Designing a nanobody against a bacterial NYN domain-containing protein

Target sequence: MTRIAFFIDGFNLYHSLDDNKSYHKYKWLNLARLSNNLIKKSDTITKIYYFTALAHWDQKKVAKHKLLIRALELQGVEIVYGKFKMRDKTCFKCGHTYRSHEEKQTDVNIAITLFSSAINDVYDKAIILSGDSDLIPAIKAVKNTFPAKNIGVAIPIGRTAQELINVTDFHIRIKEKHLRTSLFPQEIDIDGKKLLCPATWK

Starting nanobody, numbered sequentially along the chain rather than by an antibody scheme: QVQLQESGGGLVQAGGSLRLSCAASGSIGQIDFAGWYRQAPGKQREFVAISYKGASFYAGSVKGRFTISRDNAKNTVYLQMNSLEPEDTAVYYCNVIAKTEFYWGQGTQVTVSA

Here is the predicted structure of the unmutated complex.
Amino acid sequence: MTRIAFFIDGFNLYHSLDDNKSYHKYKWLNLARLSNNLIKKSDTITKIYYFTALAHWDQKKVAKHKLLIRALELQGVEIVYGKFKMRDKTCFKCGHTYRSHEEKQTDVNIAITLFSSAINDVYDKAIILSGDSDLIPAIKAVKNTFPAKNIGVAIPIGRTAQELINVTDFHIRIKEKHLRTSLFPQEIDIDGKKLLCPATWK
Amino acid sequence: QVQLQESGGGLVQAGGSLRLSCAASGSIGQIDFAGWYRQAPGKQREFVAISYKGASFYAGSVKGRFTISRDNAKNTVYLQMNSLEPEDTAVYYCNVIAKTEFYWGQGTQVTVSA
């Protein structure tokens, strides 16, 4: 019986679904069910972490995002928040300077949680759901620090991520069947109130 | 070409303090991970302290007594060891990760006498 913890890179997953319009209907995703569908029946999930940040400057995006977060919390998913920071950028083609919001700390928070969870012996196997090669240094450090722990990646649909595969102990490719069978219901009842799938995610 | 050089080890009585240094030579770039590991005779190498982008982690046996820190201007990683115990006797190794590459030091001996 193997204890498994999931470390889900929220924005990386979101963008993999957003990049293909036919996958937008999979944004209302029950990550607890998905996680269970990716492991053996004999394995036990000890923890599911969802790493994200709230885009507070965009109230419509935040409203939809908070609906998903609430649904995930009801399933026992732990939400780990990062932050966005304002950056001045220069357009290389036109030279115009503009301000942009950059998500920070997702890779740092994933690494911190991988280390702290390994130290507290939360898992035998960690499954990182992401295609982001910026996680490679964190994966190498965890494997070096805790050689008895197995570190794998679950690759979001539409991502190749060969560099991540090369540095992990195993990998899983998320396919449309996994997404299709892991959706939340369109309505979720919470004590007489309803949590509705956002219309743009249908 | 990058090399790591540990220093600051030695013999100390129980209750004493030592400060280990790990200096990176060459063009290492920005250090994302810094770590101290130790290996006592006949035992496997174990984690002591790790620093990742401002967060620090410690083995339970050293928490509250040891502190990892960095001086980015000098490309140097430190381990301040206070309230040393004989069980802390080991060879201490520095590890640094810059981008995707591991760099290890040669190790420095720490011996804590009763």
């Amino acid at each position: 019986m193997t204890r498994i913890a999931f470390f889900i890179d929220g924005f990386n997953l979101y963008h993999s679904l957003d990049d293909n319009k036919s996958y937008h209907k999979y944004k209302w995703l029950n990550l607890a069910r998905l996680s269970n569908n990716l492991i053996k029946k004999s394995d036990t999930i000890t923890k599911i972490y969802y790493f994200t940040a709230l885009a507070h400057w965009d109230q419509k995006k935040v409203a939809k995002h908070k609906l998903l977060i609430r649904a995930l919390e009801l399933q026992g998913v732990e939400i780990v928040y990062g932050k966005f920071k304002m950056r001045d950028k220069t357009c290389f083609k036109c030279g115009h300077t503009y301000r942009s919001h950059e998500e920070k700390q997702t890779d740092v928070n994933i690494a911190i949680t991988l280390f702290s969870s390994a130290i507290n012996d939360v898992y035998d196997k960690a499954i990182i759901l992401s295609g982001d090669s910026d996680l490679i240094p964190a994966i190498k450090a965890v494997k070096n620090t805790f050689p008895a722990k197995n570190i794998g990646v679950a690759i979001p649909i539409g991502r190749t991520a060969q560099e991540l595969i090369n540095v992990t102990d195993f990998h899983i490719r998320i396919k449309e069947k996994h997404l299709r069978t892991s959706l939340f219901p369109q309505e979720i009842d919470i004590d007489g109130k309803k949590l509705l799938c956002p219309a743009t995610w249908k | 070409q990058v090399q790591l050089q540990e220093s600051g080890g030695g013999l100390v009585q129980a209750g004493g303090s030592l400060r280990l240094s790990c200096a990176a030579s060459g063009s290492i770039g920005q250090i994302d991970f810094a770590g101290w590991y130790r290996q006592a005779p006949g035992k496997q190498r174990e984690f002591v302290a790790i620093s990742y982008k401002g967060a620090s982690f410690y083995a339970g046996s050293v928490k509250g007594r040891f502190t990892i820190s960095r001086d980015n201007a000098k490309n140097t990683v430190y381990l301040q060891m206070n309230s040393l115990e004989p069980e802390d006797t080991a060879v201490y190794y520095c590890n640094v990760i810059a981008k995707t590459e591991f760099y290890w030091g040669q190790g420095t001996q720490v011996t804590v006498s009763a």

Every structure and outcome here comes from computation, and none is measured in an assay.

Variant 1. The starting nanobody, our first template, receives Phe33→Met + Tyr52→Asn + Lys53→Arg + Phe57→Ile. On the target, Phe33 touches Phe115 and Ala141, Tyr52 touches Val108 and Ala111, Lys53 meets Val108 and forms a salt bridge with Asp107, and Phe57 covers Ile112, Phe115, Ser116 and Ile119. The combination is predicted to be strongly deleterious and is discarded. No reliable binding arrangement emerges. Removing three aromatic rings from a largely hydrophobic surface may be responsible, but the changes cannot be judged separately.

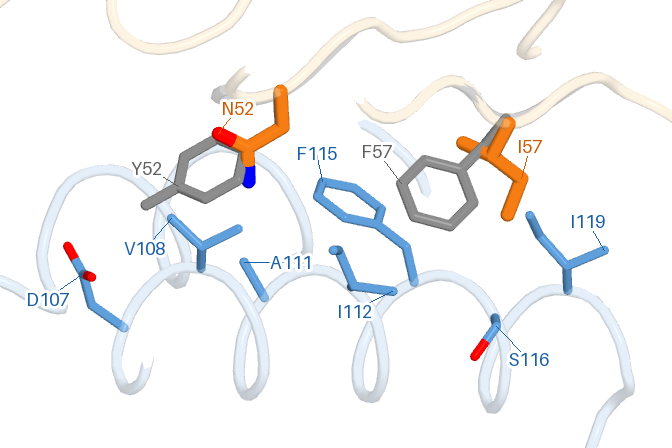
Phe57→Ile and Tyr52→Asn laid onto the template's pose near target Val108, Ala111, Ile112 and Phe115, with old side chains gray, new ones orange and target residues blue. The close-ups each come from a single predicted structure, whose polar contacts are dashed; the text follows the consensus of the predictions, so the two can differ.

Variant 2. Ser56→Thr alters a CDR2 residue with no stable contact to the target. The predicted effect is positive, and this becomes the template. Thr56 makes no lasting contact either, but binder Tyr52 now reaches target Phe115, and binder Asn95 hydrogen-bonds to target Asn144. The benefit seems indirect, perhaps because branched threonine steadies the loop.

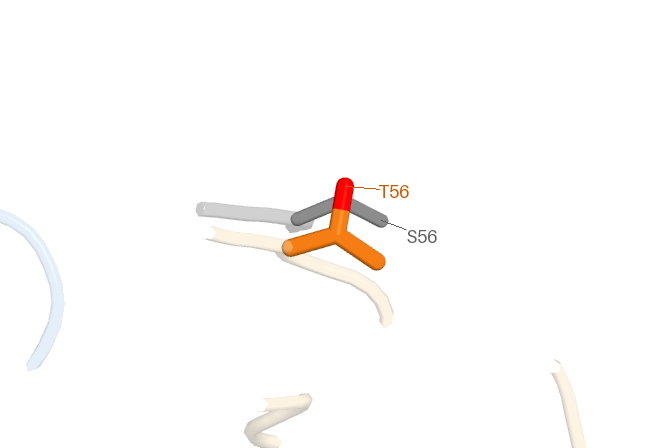
Ser56→Thr, with no target residue near enough to draw.

Variant 3. Tyr52→Phe removes the hydroxyl from a ring that lies against target Val108, Ala111, Phe115, Pro137 and Ala138. The result is a poorer predicted binder, so Tyr52 stays. Phenylalanine keeps only Ala111, Phe115 and Ala138, and binder Phe47 loses target Phe146. In this template, the hydroxyl may help seat the ring.

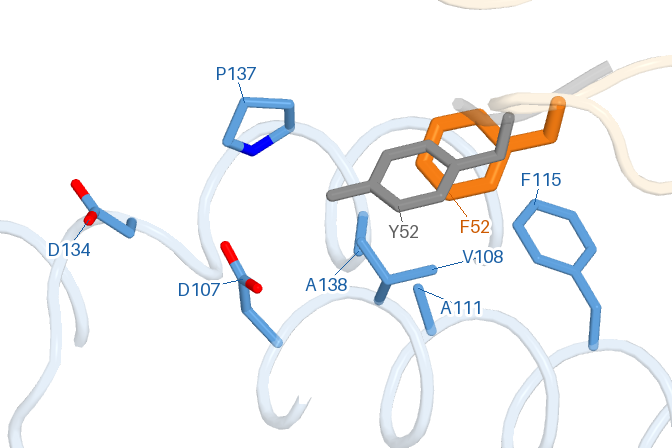
Tyr52→Phe among target Val108, Ala111, Phe115, Pro137 and Ala138.

Variant 4. Next comes Ile50→Met + Phe102→Gln. Ile50 rests on target Phe115 and Thr145, and Phe102, in CDR3, on target Lys140 and Asn144. The pair is predicted to be beneficial, and both changes enter the template. Met50 touches Ile112 and Phe115, while Gln102 hydrogen-bonds to Asn144. Flexible methionine may fit the hydrophobic patch, and an amide is a natural partner for asparagine, so either could contribute. The gain comes despite binder Tyr37, Phe47 and Tyr52 losing contacts with target Asn144, Phe146 and Phe115, respectively.

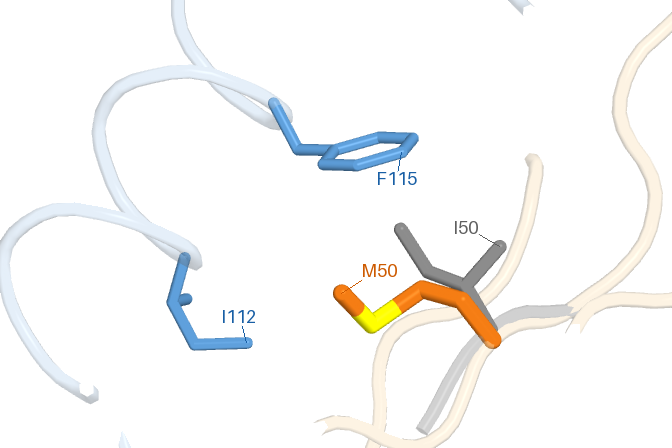
Ile50→Met beside target Ile112 and Phe115, with the old binder laid onto the new pose.

Variant 5. Lys53→Glu + Gln102→Glu introduces two acids. Lys53 pairs with target Asp107 and touches Val108, while Gln102 hydrogen-bonds to target Asn144. These changes are expected to hurt and are not kept. Glu102 preserves the hydrogen bond, but Glu53 retains only the Val108 contact. Replacing a salt bridge with a negative charge near Asp107 is the likelier cost.

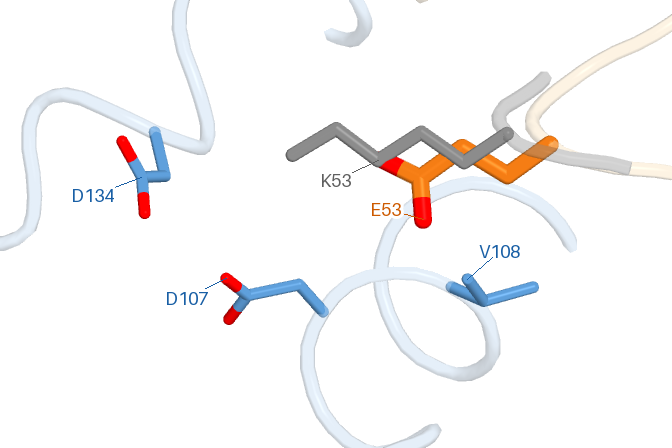
Lys53→Glu near target Asp107, Val108 and Asp134.

Variant 6. Phe57→Gly deletes a side chain that spans target Phe115, Ser116 and Ile119. The change is predicted to be neutral, and the template keeps Phe57. Glycine makes no persistent contact, which leaves the tolerance unexplained. A residue can evidently cover a good deal of surface without being essential to the prediction.

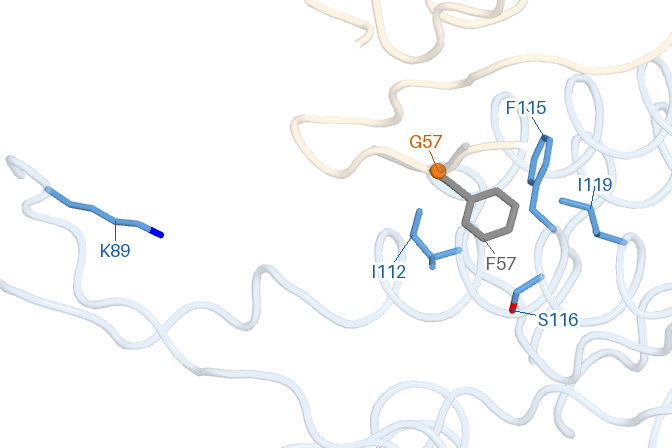
Phe57→Gly near target Ile112, Phe115, Ser116 and Ile119.

Variant 7. Thr100→Ser trims a CDR3 residue that touches target Ile136 and hydrogen-bonds through its backbone to target Lys140. The predicted effect is negligible, and Thr100 remains. Serine loses Ile136 but keeps the hydrogen bond, suggesting that threonine's methyl group adds little.

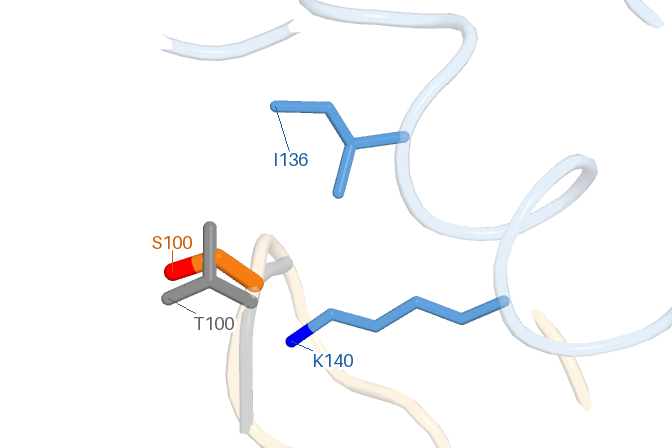
Thr100→Ser beside target Ile136 and Lys140.

Variant 8. In Asp32→Thr + Asn95→Ile, the original aspartate lies against target Pro137, and the asparagine only grazes target Asn144. This is a much poorer predicted binder and is set aside. Thr32 still touches Pro137, Ile95 has no stable target contact, and binder Phe47 loses target Thr145. Losing a polar group near Asn144 may matter, although such modest contact differences hardly explain so large a drop.

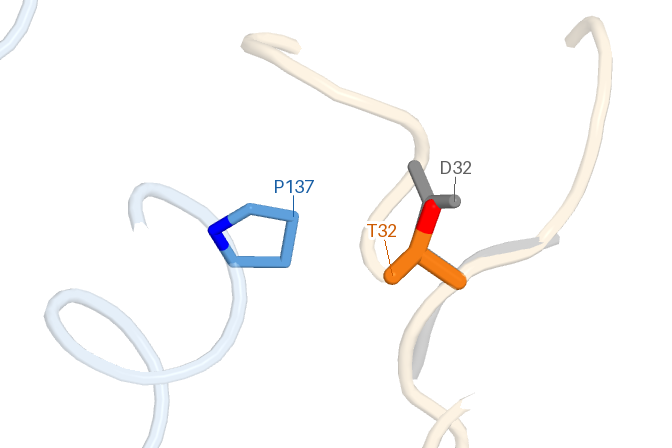
Asp32→Thr next to target Pro137.

Variant 9. Tyr52→Phe returns, now as Tyr52→Phe + Thr56→Ile. In the current template, Tyr52 touches target Val108, Ala111, Pro137 and Ala138 and hydrogen-bonds to the backbone of Asp134, while Thr56 just brushes target Ile112. The predicted effect is negative, and neither change is adopted. Phe52 keeps the packing and adds Asp107, but cannot form the hydrogen bond. Ile56 makes no lasting contact, and binder Met50 loses Ile112. The missing bond or a disturbed CDR2 could each be the cause.

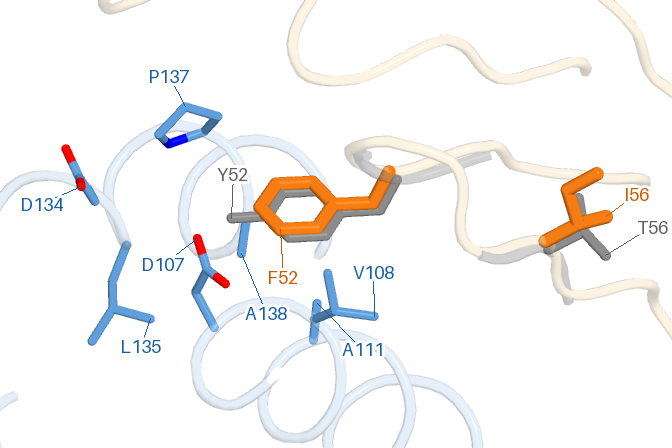
Tyr52→Phe and Thr56→Ile, with target Asp107, Val108, Ala111, Asp134, Pro137 and Ala138.

Variant 10. Lys53→Tyr + Ile97→Phe installs two rings. Lys53 has its salt bridge to target Asp107 and its Val108 contact, and Ile97 sits against target Pro137, Lys140 and Ala141. The pair is expected to hurt badly, so the template stands. Tyr53 touches only Val108, Phe97 loses Ala141, and the nanobody shifts on the target. Binder Asp32 and Tyr52 both leave Pro137, and Met50 leaves target Ile112. One plausible reading is that phenylalanine is too bulky for the site that Ile97 fills.

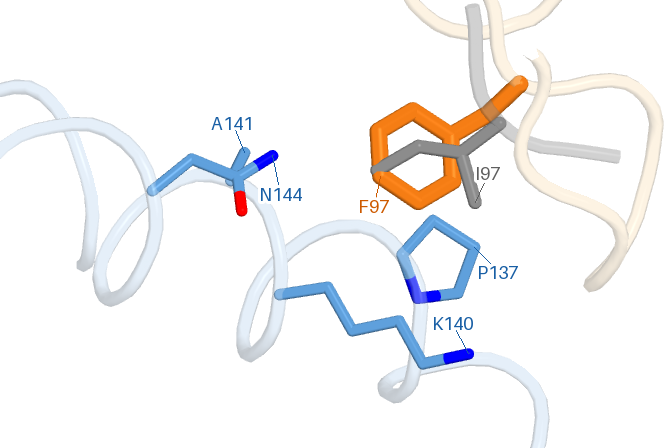
Ile97→Phe against target Pro137, Lys140, Ala141 and Asn144.

Variant 11. Ala55→Leu + Glu101→Ile enlarges a residue touching target Ile112 and replaces one that skims target Lys140. The combination is predicted to be deleterious and is dropped. Leu55 reaches Val108 as well as Ile112, but binder Met50 loses Ile112, and Ile101 has no stable contact. Leucine may crowd its neighbors, or the acid near Lys140 may be missed.

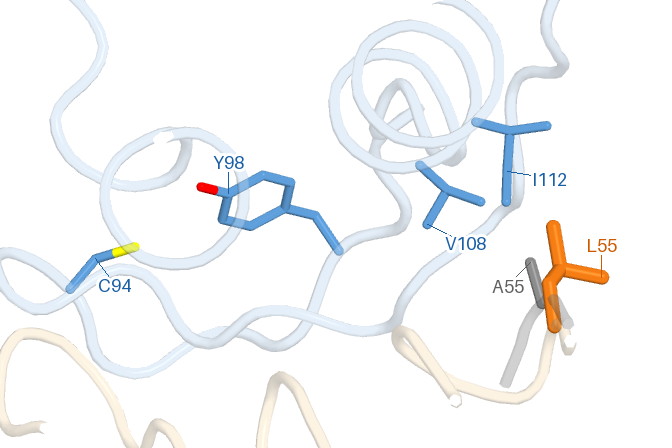
Ala55→Leu near target Cys94, Tyr98, Val108 and Ile112.

Variant 12. Now consider Tyr52→Phe + Gln102→Asp. Tyr52 still packs around target Val108, Ala111, Pro137 and Ala138 and bonds to the Asp134 backbone, and Gln102 bonds to target Asn144. The result is a better predicted binder and becomes the template. Phe52 makes the same contacts as in variant 9, while Asp102 keeps the Asn144 hydrogen bond. Since Phe52 fares poorly in variants 3 and 9, Asp102 is the likelier source of the gain, perhaps through a shorter, charged side chain near target Lys140. It is never tested alone, however.

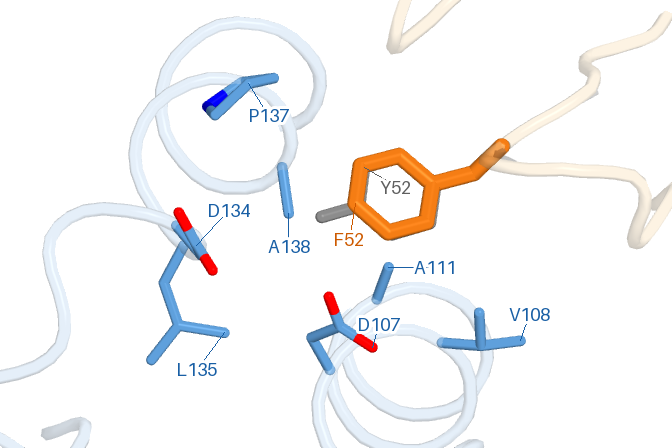
Tyr52→Phe among target Asp107, Val108, Ala111, Asp134, Pro137 and Ala138.

Variant 13. Asp32→Tyr + Lys53→Tyr + Ala98→Gln + Glu101→Asp alters all three CDRs. Asp32 touches target Pro137, Lys53 pairs with target Asp107, Ala98 has no stable contact, and Glu101 only brushes target Lys140. The set is expected to help, and all of it is carried forward. Tyr53 lies on Val108 and Ala111, Tyr32 and Gln98 make no lasting contacts, and Asp101 still skims Lys140. Binder Phe33 moves from target Phe115 to Pro137 and Ala138, and Tyr37 gains target Asn144, while Phe47 and Met50 lose target Ile119 and Ile112, respectively. This repacking may outweigh the lost salt bridge, though no single change can be credited. Tolerance of Tyr53 here strengthens the suspicion against Phe97 in variant 10.

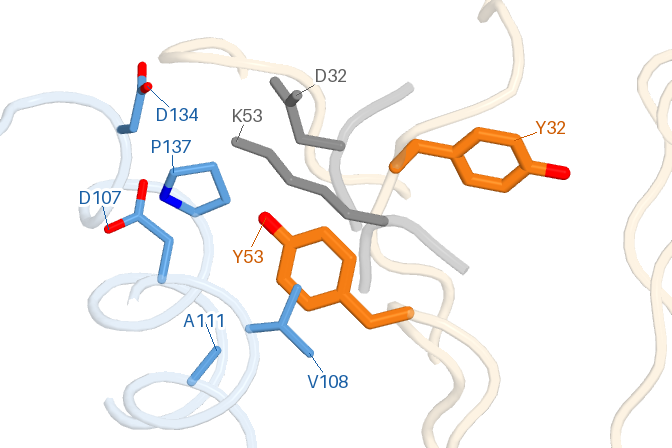
Lys53→Tyr and Asp32→Tyr, with target Asp107, Val108, Ala111, Asp134 and Pro137.

Variant 14. Phe33→Leu + Phe57→Tyr replaces the ring on target Pro137, Ala138 and Ala141 and adds a hydroxyl to the ring on target Phe115, Ser116 and Ile119. The predicted effect is strongly negative, and both phenylalanines stay. Tyr57 keeps its partners, but Leu33 reaches only Ala141. Binder Phe52 gains Ala138, while Ala55 and Thr100 lose target Ile112 and Ile136, respectively. The smaller residue at position 33 probably leaves a gap.

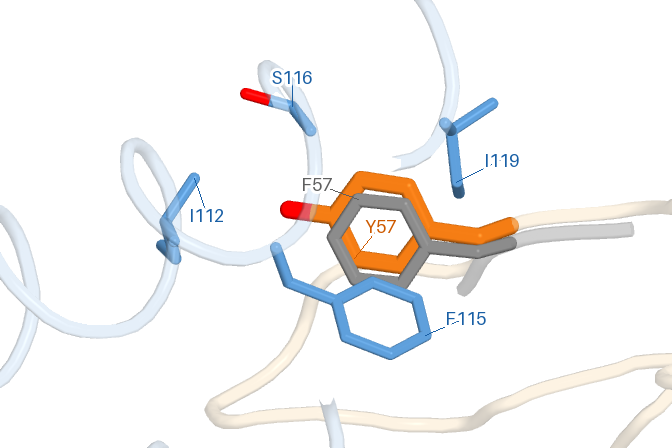
Phe57→Tyr beside target Ile112, Phe115, Ser116 and Ile119.

Variant 15. Phe33→Asn + Phe57→Leu revisits those rings, the first on target Pro137, Ala138 and Ala141, the second on target Phe115, Ser116 and Ile119. This too is a much poorer predicted binder and is not retained. Asn33 only grazes Pro137 and Ala141, and Leu57 touches Ile112 and Phe115. Binder Tyr32 and Phe52 pick up contacts on the vacated patch, apparently without compensating. Because an earlier template tolerates glycine at position 57, losing Phe33 is the likelier common problem in variants 1, 14 and 15.

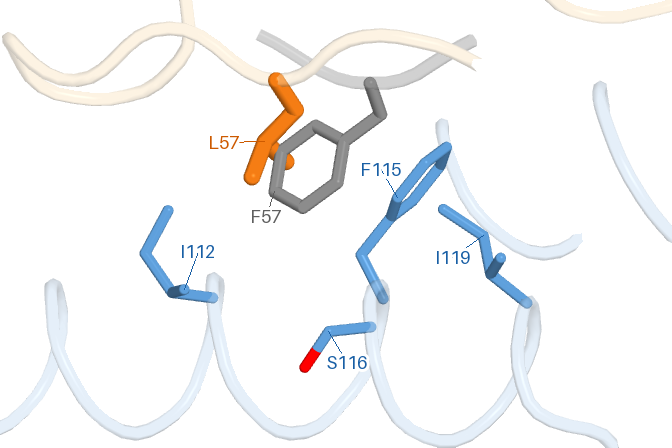
Phe57→Leu beside target Ile112, Phe115, Ser116 and Ile119.

Variant 16. Met50→Ile + Tyr53→Leu restores the original residue against target Phe115 and replaces the ring on target Val108 and Ala111. The pair is predicted to be deleterious, leaving the template unchanged. Ile50 touches Phe115 and Thr145, Leu53 touches Val108 and Ile112, and the nanobody shifts. Among other rearrangements, binder Phe33 leaves Pro137 and Ala138 for Phe115. Either change may undo the packing seen in variant 13.

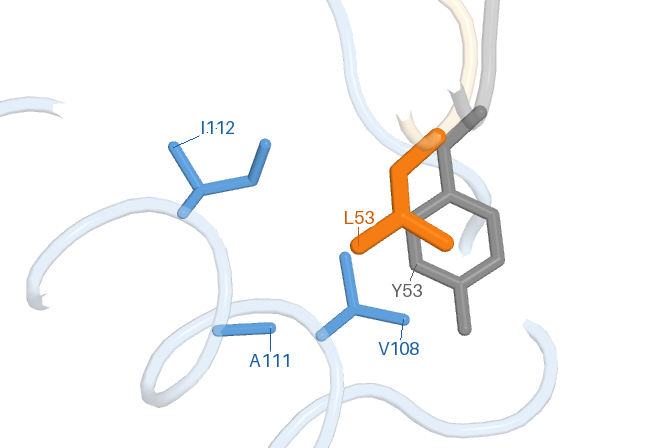
Tyr53→Leu near target Val108, Ala111 and Ile112, with the old binder laid onto the new pose.

The best design overall is variant 13, a far better predicted binder than the start, with a confidently modelled interface. It carries Asp32→Tyr + Ile50→Met + Tyr52→Phe + Lys53→Tyr + Ser56→Thr + Ala98→Gln + Glu101→Asp + Phe102→Asp.

Its sequence: QVQLQESGGGLVQAGGSLRLSCAASGSIGQIYFAGWYRQAPGKQREFVAMSFYGATFYAGSVKGRFTISRDNAKNTVYLQMNSLEPEDTAVYYCNVIQKTDDYWGQGTQVTVSA

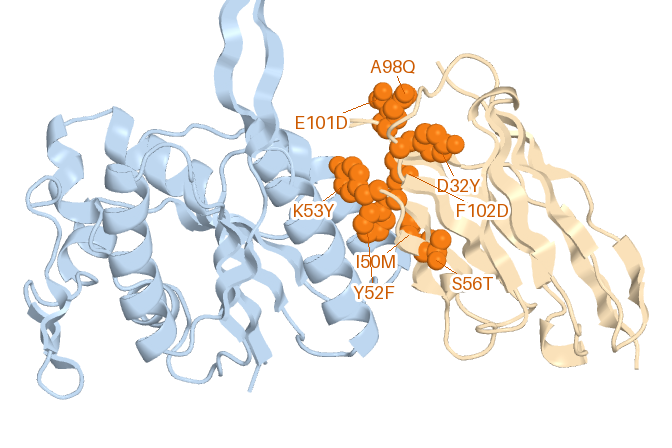
The whole final complex, with the target pale blue, the binder pale orange and side chains that differ from the start as orange spheres.

For this target, the predictions favor hydrophobic packing across two helical stretches, with polar partners at the edge. On target Pro137, Ala138, Lys140 and Ala141, they favor an aromatic ring at binder position 33 and a compact branched side chain at 97. On the stretch from target Val108 to Phe115, they favor Met50, rings at 52 and 53, and a small Ala55, with threonine at 56 apparently acting indirectly. Whether tyrosine or phenylalanine suits position 52 depends on the accompanying changes.

Around target Asn144 and Thr145, the favored design makes hydrogen bonds through Tyr37, Arg45, Asn95 and Asp102, backed by packing from Phe47 and Trp104. The Phe57 ring, the Thr100 methyl and the salt bridge to target Asp107 each appear dispensable in the templates tested. The predictions argue against shrinking Phe33, enlarging Ala55 or Ile97, placing an acid at 53, and making positions 95 or 101 hydrophobic. Each of these cautions is an inference from changes made in combination.